The starting design was a helical minibinder of 86 residues, set against the alginate O-acetyl transferase AlgF from Rhodobacterales.

Target sequence: MNLHATHIAAAAILTTVSPADANDEALYGAAVPEDAVFVRFLAEDPAKDLTAFGWTFETEPEQVAYSVVSASLLPEAPASRFSTVVVTTEGEGIVIPEPDRTSASKVHLLLLNATVNAVSLVADGGAIEVIRPTRFGAANIRAVNPIKAEFSVVQVPSQTVLGTFDVSMSRGEDLSFIVTNDGVELVPTSYGAVITD

Starting binder sequence: GNAEFAREAVERLKELNEMLKRAGGDREALREIRERMRSLIRDIKARVEIVRKTDDEQAKKNISAMVLVLIFLVKRLDRLEREARQ

Backbone model:
């Protein structure tokens, strides 16, 4: 009954990005192929396991890391190199393609929205708009210098604060503010499985 | 064709999941799982070449679902392999 990609929303979840070198295992230090795509999964309700093909997979904490997947495994050419799939409490995937990262020397802040209301990223008690309003299913990015700052995710137009985070950032780090119906998750960039051969 | 491949691949994924549950730190079992997983990856890549040349939208969705499941299984295998090397 659950063999359709729409149940797990797998049909469009794999998109393209250009990564920094993700060669984490020295002994198996396979280089990231030029055609690699990066996909991560975030459960909207972390207490629930993922369901695919009619069976339930145990959710694991490290599952928020990007998996490195050869584009030759994709049924269509990917639209972006990085994506996040938010898995809803009903097992559907909201695929959020992510913008390209443009600077090796800056921090990239990302705002990803899996909720029906637009959201924005603000600083300085709301006085500074860091990332413009971001609609359902979309992501926006801002490159900033490494700093220590307080950021808030707010709902637009109400300005309701959905989450506030004290962040200390180092050069070359990327941080994602991922907004779901369960709240806002602050997710650093990490890499896990390499699926190339 | 494409539907038969998908049914067979799903059964292979289910078998890999069960093997992972039983493996624990057994290095030989983990090696066998890795080898079977690599074989399945090769078969999926070969099927993608066929599917990309078609308008079979269900086959494309099935491939994407297989890759999703494969990602979760590979992550679990990677963890078990790391723990077994300690």

Structures and changes in binding were all predicted by computer, and nothing was measured in the lab.

The binder's third helix made most of the contacts. Its L68, I71 and F72 lay against the target's F41 and nearby strand residues, while its K75, R76 and R79 met the polar stretch from target E60 to A65. The second helix covered target L73, and the first leaned on target F53 and W55. Each variant was built on the best design so far, the parent, and compared with it.

The first variant, K61I, replaced a third-helix lysine that rested against target T6. Predicted binding was essentially unchanged, and the starting design remained the parent. The isoleucine found no lasting partner, which suggests that the contact with T6 contributed little.

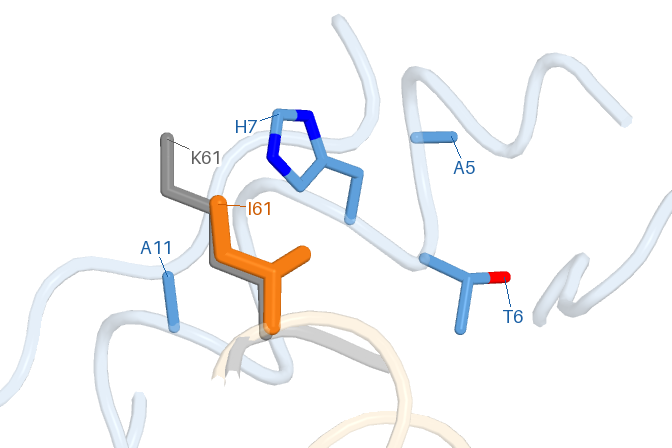
K61I near target T6 and H7, with the old side chain in gray, the new one in orange and target residues in blue. These views use one predicted model apiece and draw its polar contacts as dashes; the text goes by what most predictions agree on, which may be fewer bonds.

N17Q/V48A changed a first-helix asparagine lying on target W55 and a second-helix valine touching target L73 and L74. The pair was predicted to bind better and became the parent. The binder shifted: Q17 lay on target F57, A48 kept only L73, and the binder's R52 traded a hydrogen bond to the backbone of target A71 for one to S72. A longer reach at 17 or less bulk at 48 may have eased the fit, but neither mutation was tested alone.

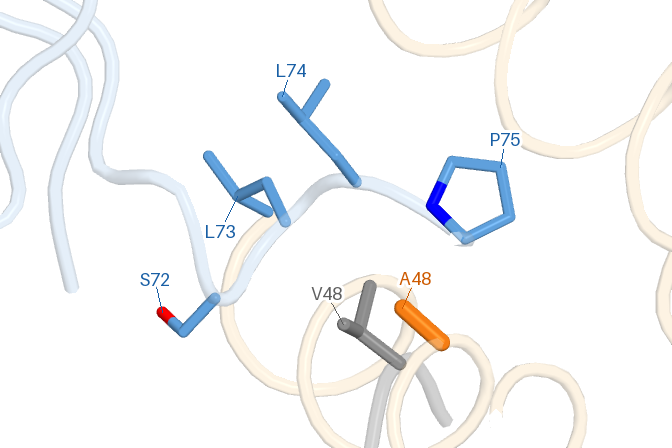
V48A beside target S72, L73, L74 and P75.

V74I enlarged a third-helix valine that sat against target I195. The calculation had no real preference, so the parent stayed. Isoleucine touched the same residue, and its extra carbon apparently reached nothing new.

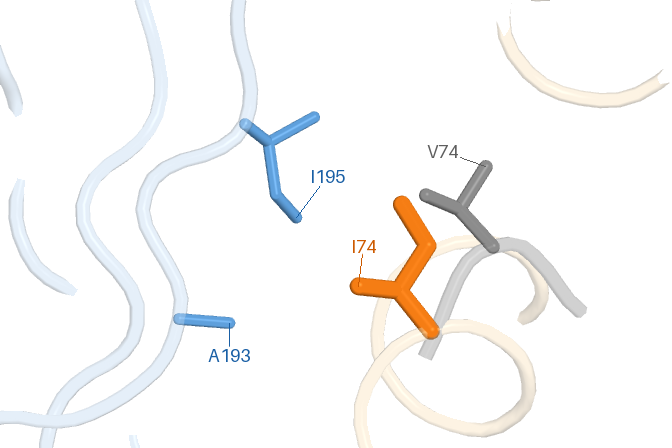
V74I with target A193 and I195.

K75E reversed the charge of a third-helix lysine that lay along target E60 and Q63 and hydrogen-bonded to the backbone of Q63 and A65. This variant was predicted to bind far worse, and it could not be placed reliably on the target. Lysine can donate hydrogen bonds to backbone carbonyls, whereas glutamate cannot and would probably be repelled by the acidic residues nearby.

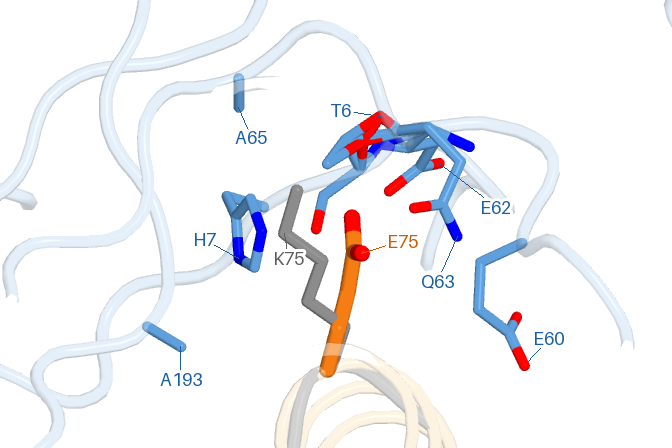
K75E laid onto the parent's pose, near target E60, E62, Q63 and A65.

In the first helix, K14Q altered a lysine resting on target W55. It made no appreciable difference to predicted binding and was not kept. Glutamine lay on the same ring, so the contact seemed to need a side chain of some length more than a charge.

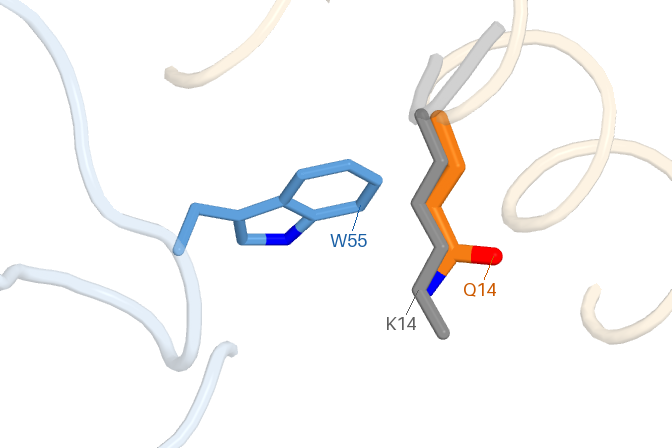
K14Q next to target W55.

K21Y/K60P combined changes to a first-helix lysine that grazed target E58 and a third-helix lysine that touched target P75 and formed a salt bridge with E76. The calculation disfavored the pair. Y21 had no steady partner, and P60 kept P75 but lost E76. The missing salt bridge or proline's tendency to disturb a helix could be responsible, though the tyrosine cannot be excluded.

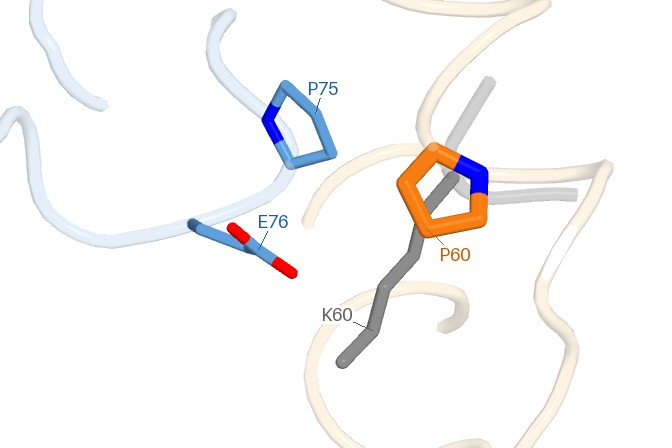
K60P beside target P75 and E76.

F72W put a larger ring in place of the third-helix phenylalanine that contacted target F41, L50, E58, T59 and Q63. Predicted binding stayed about level, and the parent was retained. Tryptophan gave up Q63, reached target F57 and V87, and hydrogen-bonded to the backbone of F57 and E58. The site evidently had room, but a longer list of contacts did not make a better design.

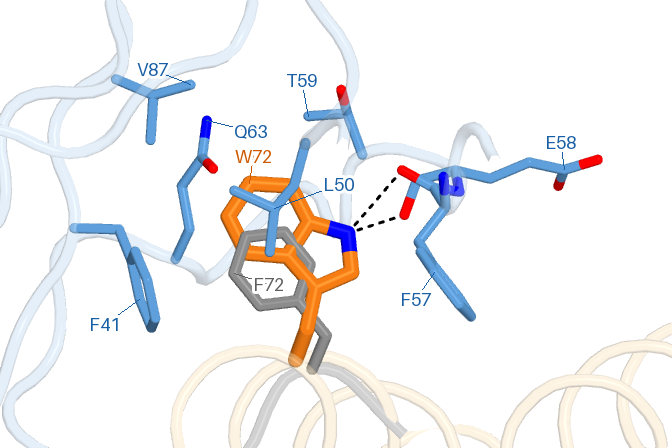
F72W among target F41, L50, F57, E58, T59 and V87.

L70F changed a third-helix leucine that only brushed target I195. It was predicted to bind worse. The phenylalanine did settle against I195, but the binder's I41 lost that residue, and its I44 and A48 lost target L73. The ring may have gained its own contact at the expense of the second helix.

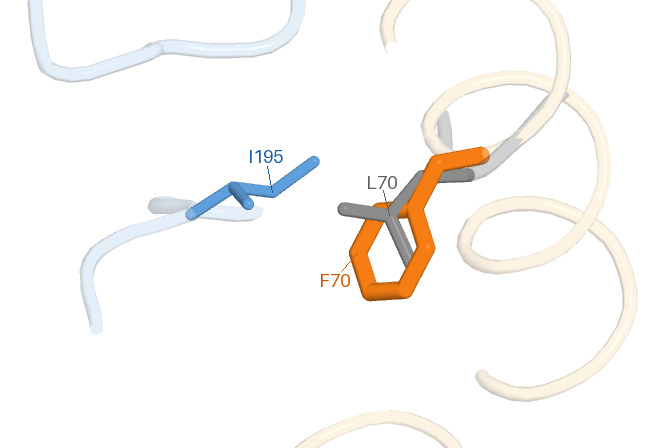
L70F next to target I195.

V67R/K75Q replaced the third-helix valine on target L73, along with the lysine bonded to the backbone of target Q63 and A65. The calculation strongly disfavored this variant and found no dependable pose for it. Arginine would bring a charge into a hydrophobic contact, while glutamine is shorter than lysine and neutral. Either could have done the damage.

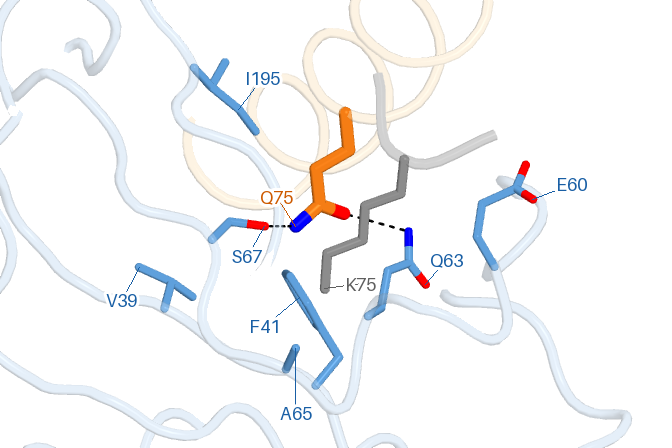
K75Q with target F41, E60, Q63, A65 and S67.

K75E/R82N paired the charge reversal beside target E60 and Q63 with a change to a third-helix arginine that had no regular partner. Predicted binding was far worse, again without a trustworthy pose. K75E had done as much by itself, so the result said little about R82N.

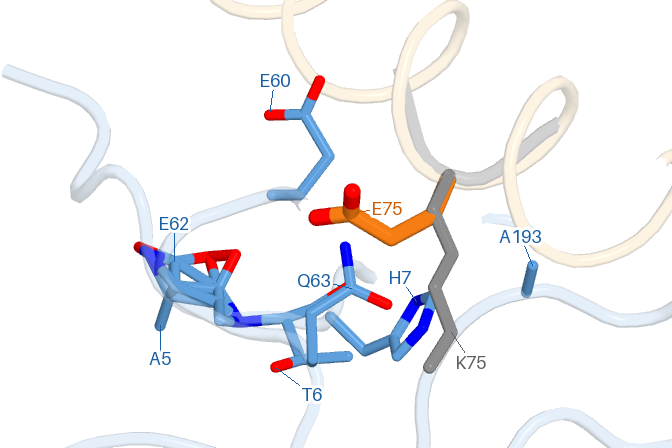
K75E laid onto the parent's pose, with target E60, E62 and Q63.

V69Y swapped the binder's third-helix valine on target F57 for an aromatic residue. It was predicted to bind about as well as the parent, which stayed in place. Tyrosine reached both W55 and F57 of the target, but the binder moved, and its K14 and Q17 lost those same rings. The new contacts seem simply to have replaced old ones.

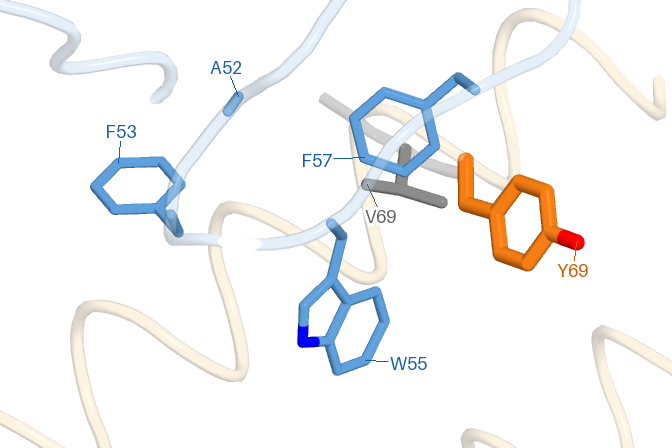
V69Y near target F53, W55 and F57.

K45R kept the charge of a second-helix lysine that touched target S72 and formed a salt bridge with D197. The calculation was indifferent, and the mutation was not carried forward. Arginine hydrogen-bonded to S72 and touched L73 but let go of D197, plausibly an even trade.

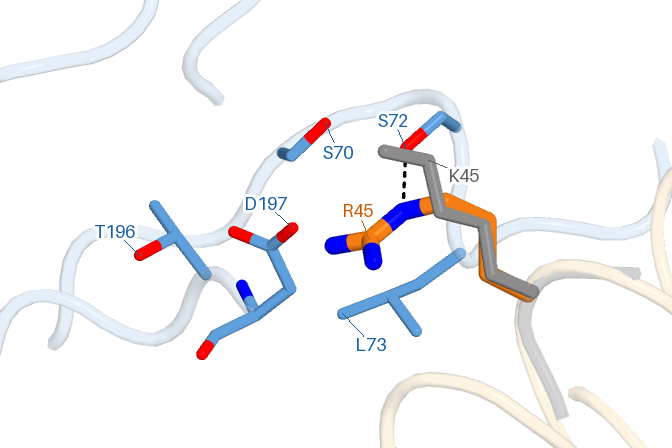
K45R among target S72, L73, T196 and D197.

V74Y returned to the valine on target I195, this time with a large side chain bearing a hydroxyl. The calculation favored it, and it joined N17Q/V48A in the parent. Tyrosine lay along target A193, V194 and I195, with hydrogen bonds to the backbone of V194 and T196 and to the T196 side chain. The binder's R38 and I41 also came against target D197. Tyrosine probably succeeded where isoleucine had not because it could both cover this terminal loop and bond to its polar groups.

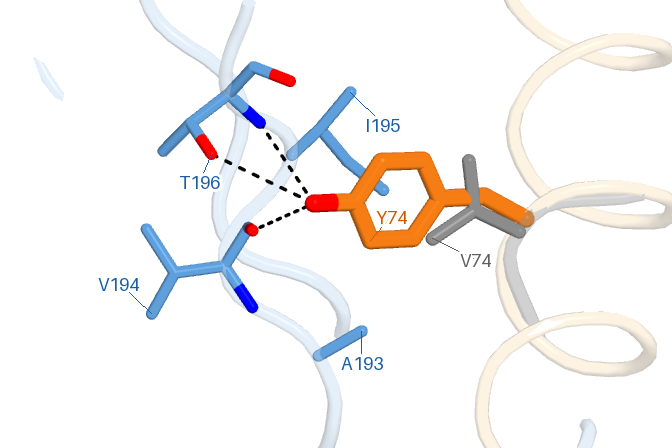
V74Y along target A193, V194, I195 and T196.

K60L/L68N changed two third-helix residues, the lysine on target P75 and a leucine nestled against target I8, F41 and V85. This combination was predicted to bind worse. L60 still touched P75, but N68 left the leucine's partners for target V87 and a hydrogen bond to the backbone of G91. Pulling a hydrophobic side chain off F41 is a likely cost, although the lost charge at 60 may also have mattered.

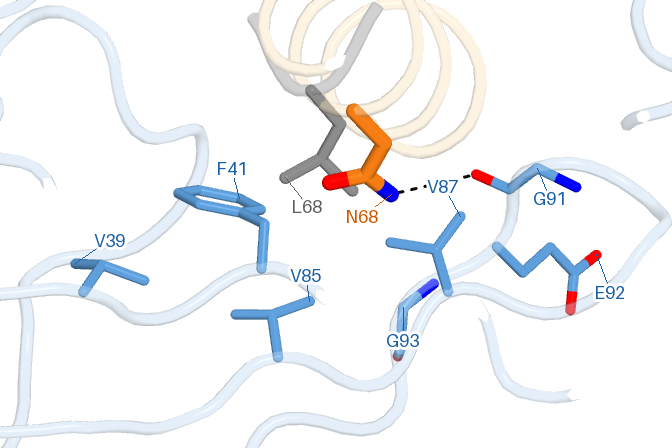
L68N with target F41, V85, V87 and G91.

L68R/I71A altered that same leucine and the isoleucine a turn along the helix, which contacted target V39, F41, V69 and I195. The pair was heavily disfavored by the calculation, and no convincing complex emerged. Adding a charge and removing bulk together probably dismantled the hydrophobic center of the interface, though their shares cannot be separated.

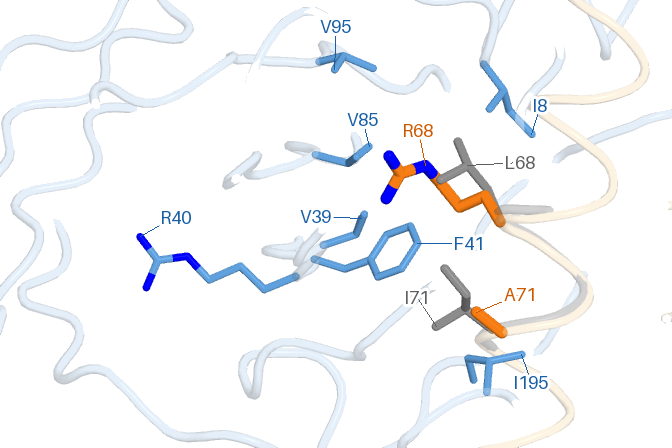
L68R/I71A laid onto the parent's pose, near target V39, F41, V85 and I195.

A48Y put a large ring where the second-helix alanine touched target L73. The prediction was for much worse binding. Tyrosine reached target P75 and hydrogen-bonded to E76, but the binder shifted, its I44 coming off target L73 and its R38 and R42 off D197. There was apparently too little room for the ring without displacing the helix.

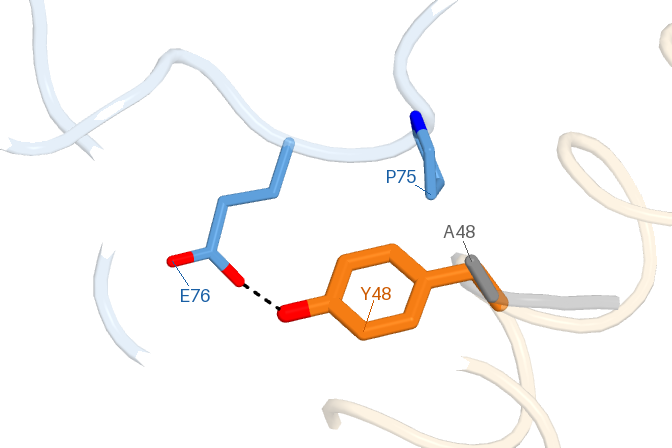
A48Y near target P75 and E76, with the parent binder laid onto the new pose.

A48K/L68I changed the alanine on target L73 together with the leucine on target I8, F41 and V85. It was predicted to bind far worse. In a shifted pose, K48 lay across target L73 to P75 and bonded to the backbone of S72 and L74, while the binder's R52 lost its hold on L74 and P75. I68 moved to target L50 and V87. Crowding at 48 would fit the tyrosine result, but the departure from F41 could also have contributed.

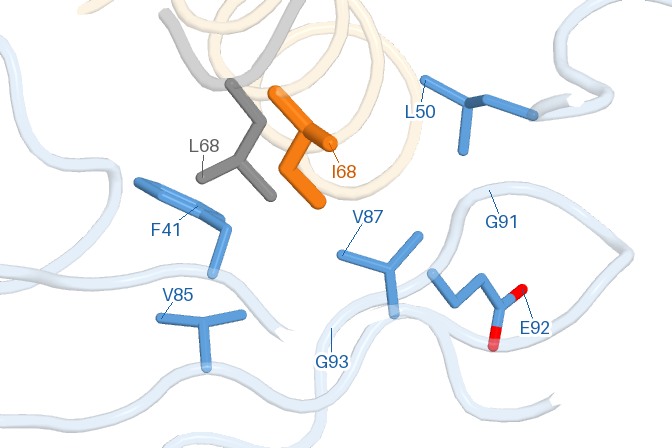
L68I with target F41, L50, V85 and V87.

F72L shrank the phenylalanine that, in this parent, touched target F41, L50, F57, E58 and T59. The calculation favored the change, and it was kept. Leucine retained just F41 and L50, so the contacts alone do not explain the gain. Since tryptophan had brought no benefit, a compact fit on those hydrophobic partners may matter more than reach.

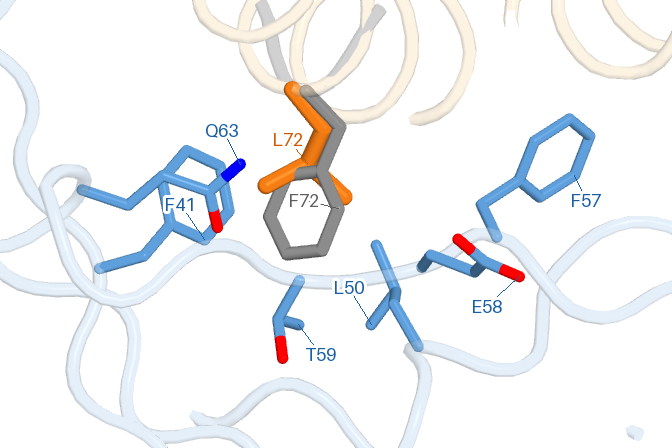
F72L among target F41, L50, F57, E58 and T59.

The best design overall was therefore N17Q/V48A/F72L/V74Y. It was predicted to bind far better than the starting design, with a confidently modelled interface.

Final binder sequence: GNAEFAREAVERLKELQEMLKRAGGDREALREIRERMRSLIRDIKARAEIVRKTDDEQAKKNISAMVLVLILLYKRLDRLEREARQ

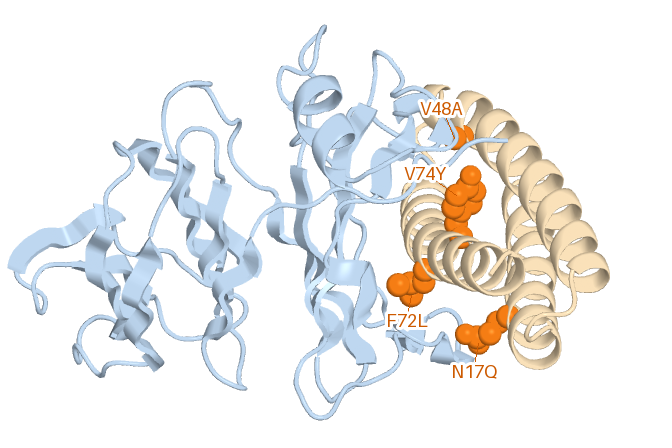
The final complex, with the target in pale blue, the binder in pale orange and the side chains that differ from the start as orange spheres.

For this target, the predictions favor a third helix that presents aliphatic side chains to the patch around the target's F41: leucine at binder positions 68 and 72, and isoleucine at 71. They favor tyrosine at 74, to cover and hydrogen-bond to target A193 through T196, and lysine at 75, to engage the backbone around target Q63. In the final model, the binder's R76, R79 and R82 complemented the target's acidic E58, E60 and E62. Its I41, I44 and V67 covered target L73, with a small residue at 48 alongside, and its Q17 lay on target F57 and bonded to the nearby backbone.

The calculations argue against an acid at binder position 75 and against large rings at 48 or 70. Variants that replaced the binder's K60, V67, L68 or I71 were also disfavored, though always with a second mutation present. Positions 14, 45, 61 and 69 tolerated the substitutions tried, without predicted gain. Added bulk was favored at 74, where it came with hydrogen bonds to the target's terminal loop, and tended to be neutral or costly where it displaced contacts the binder already had.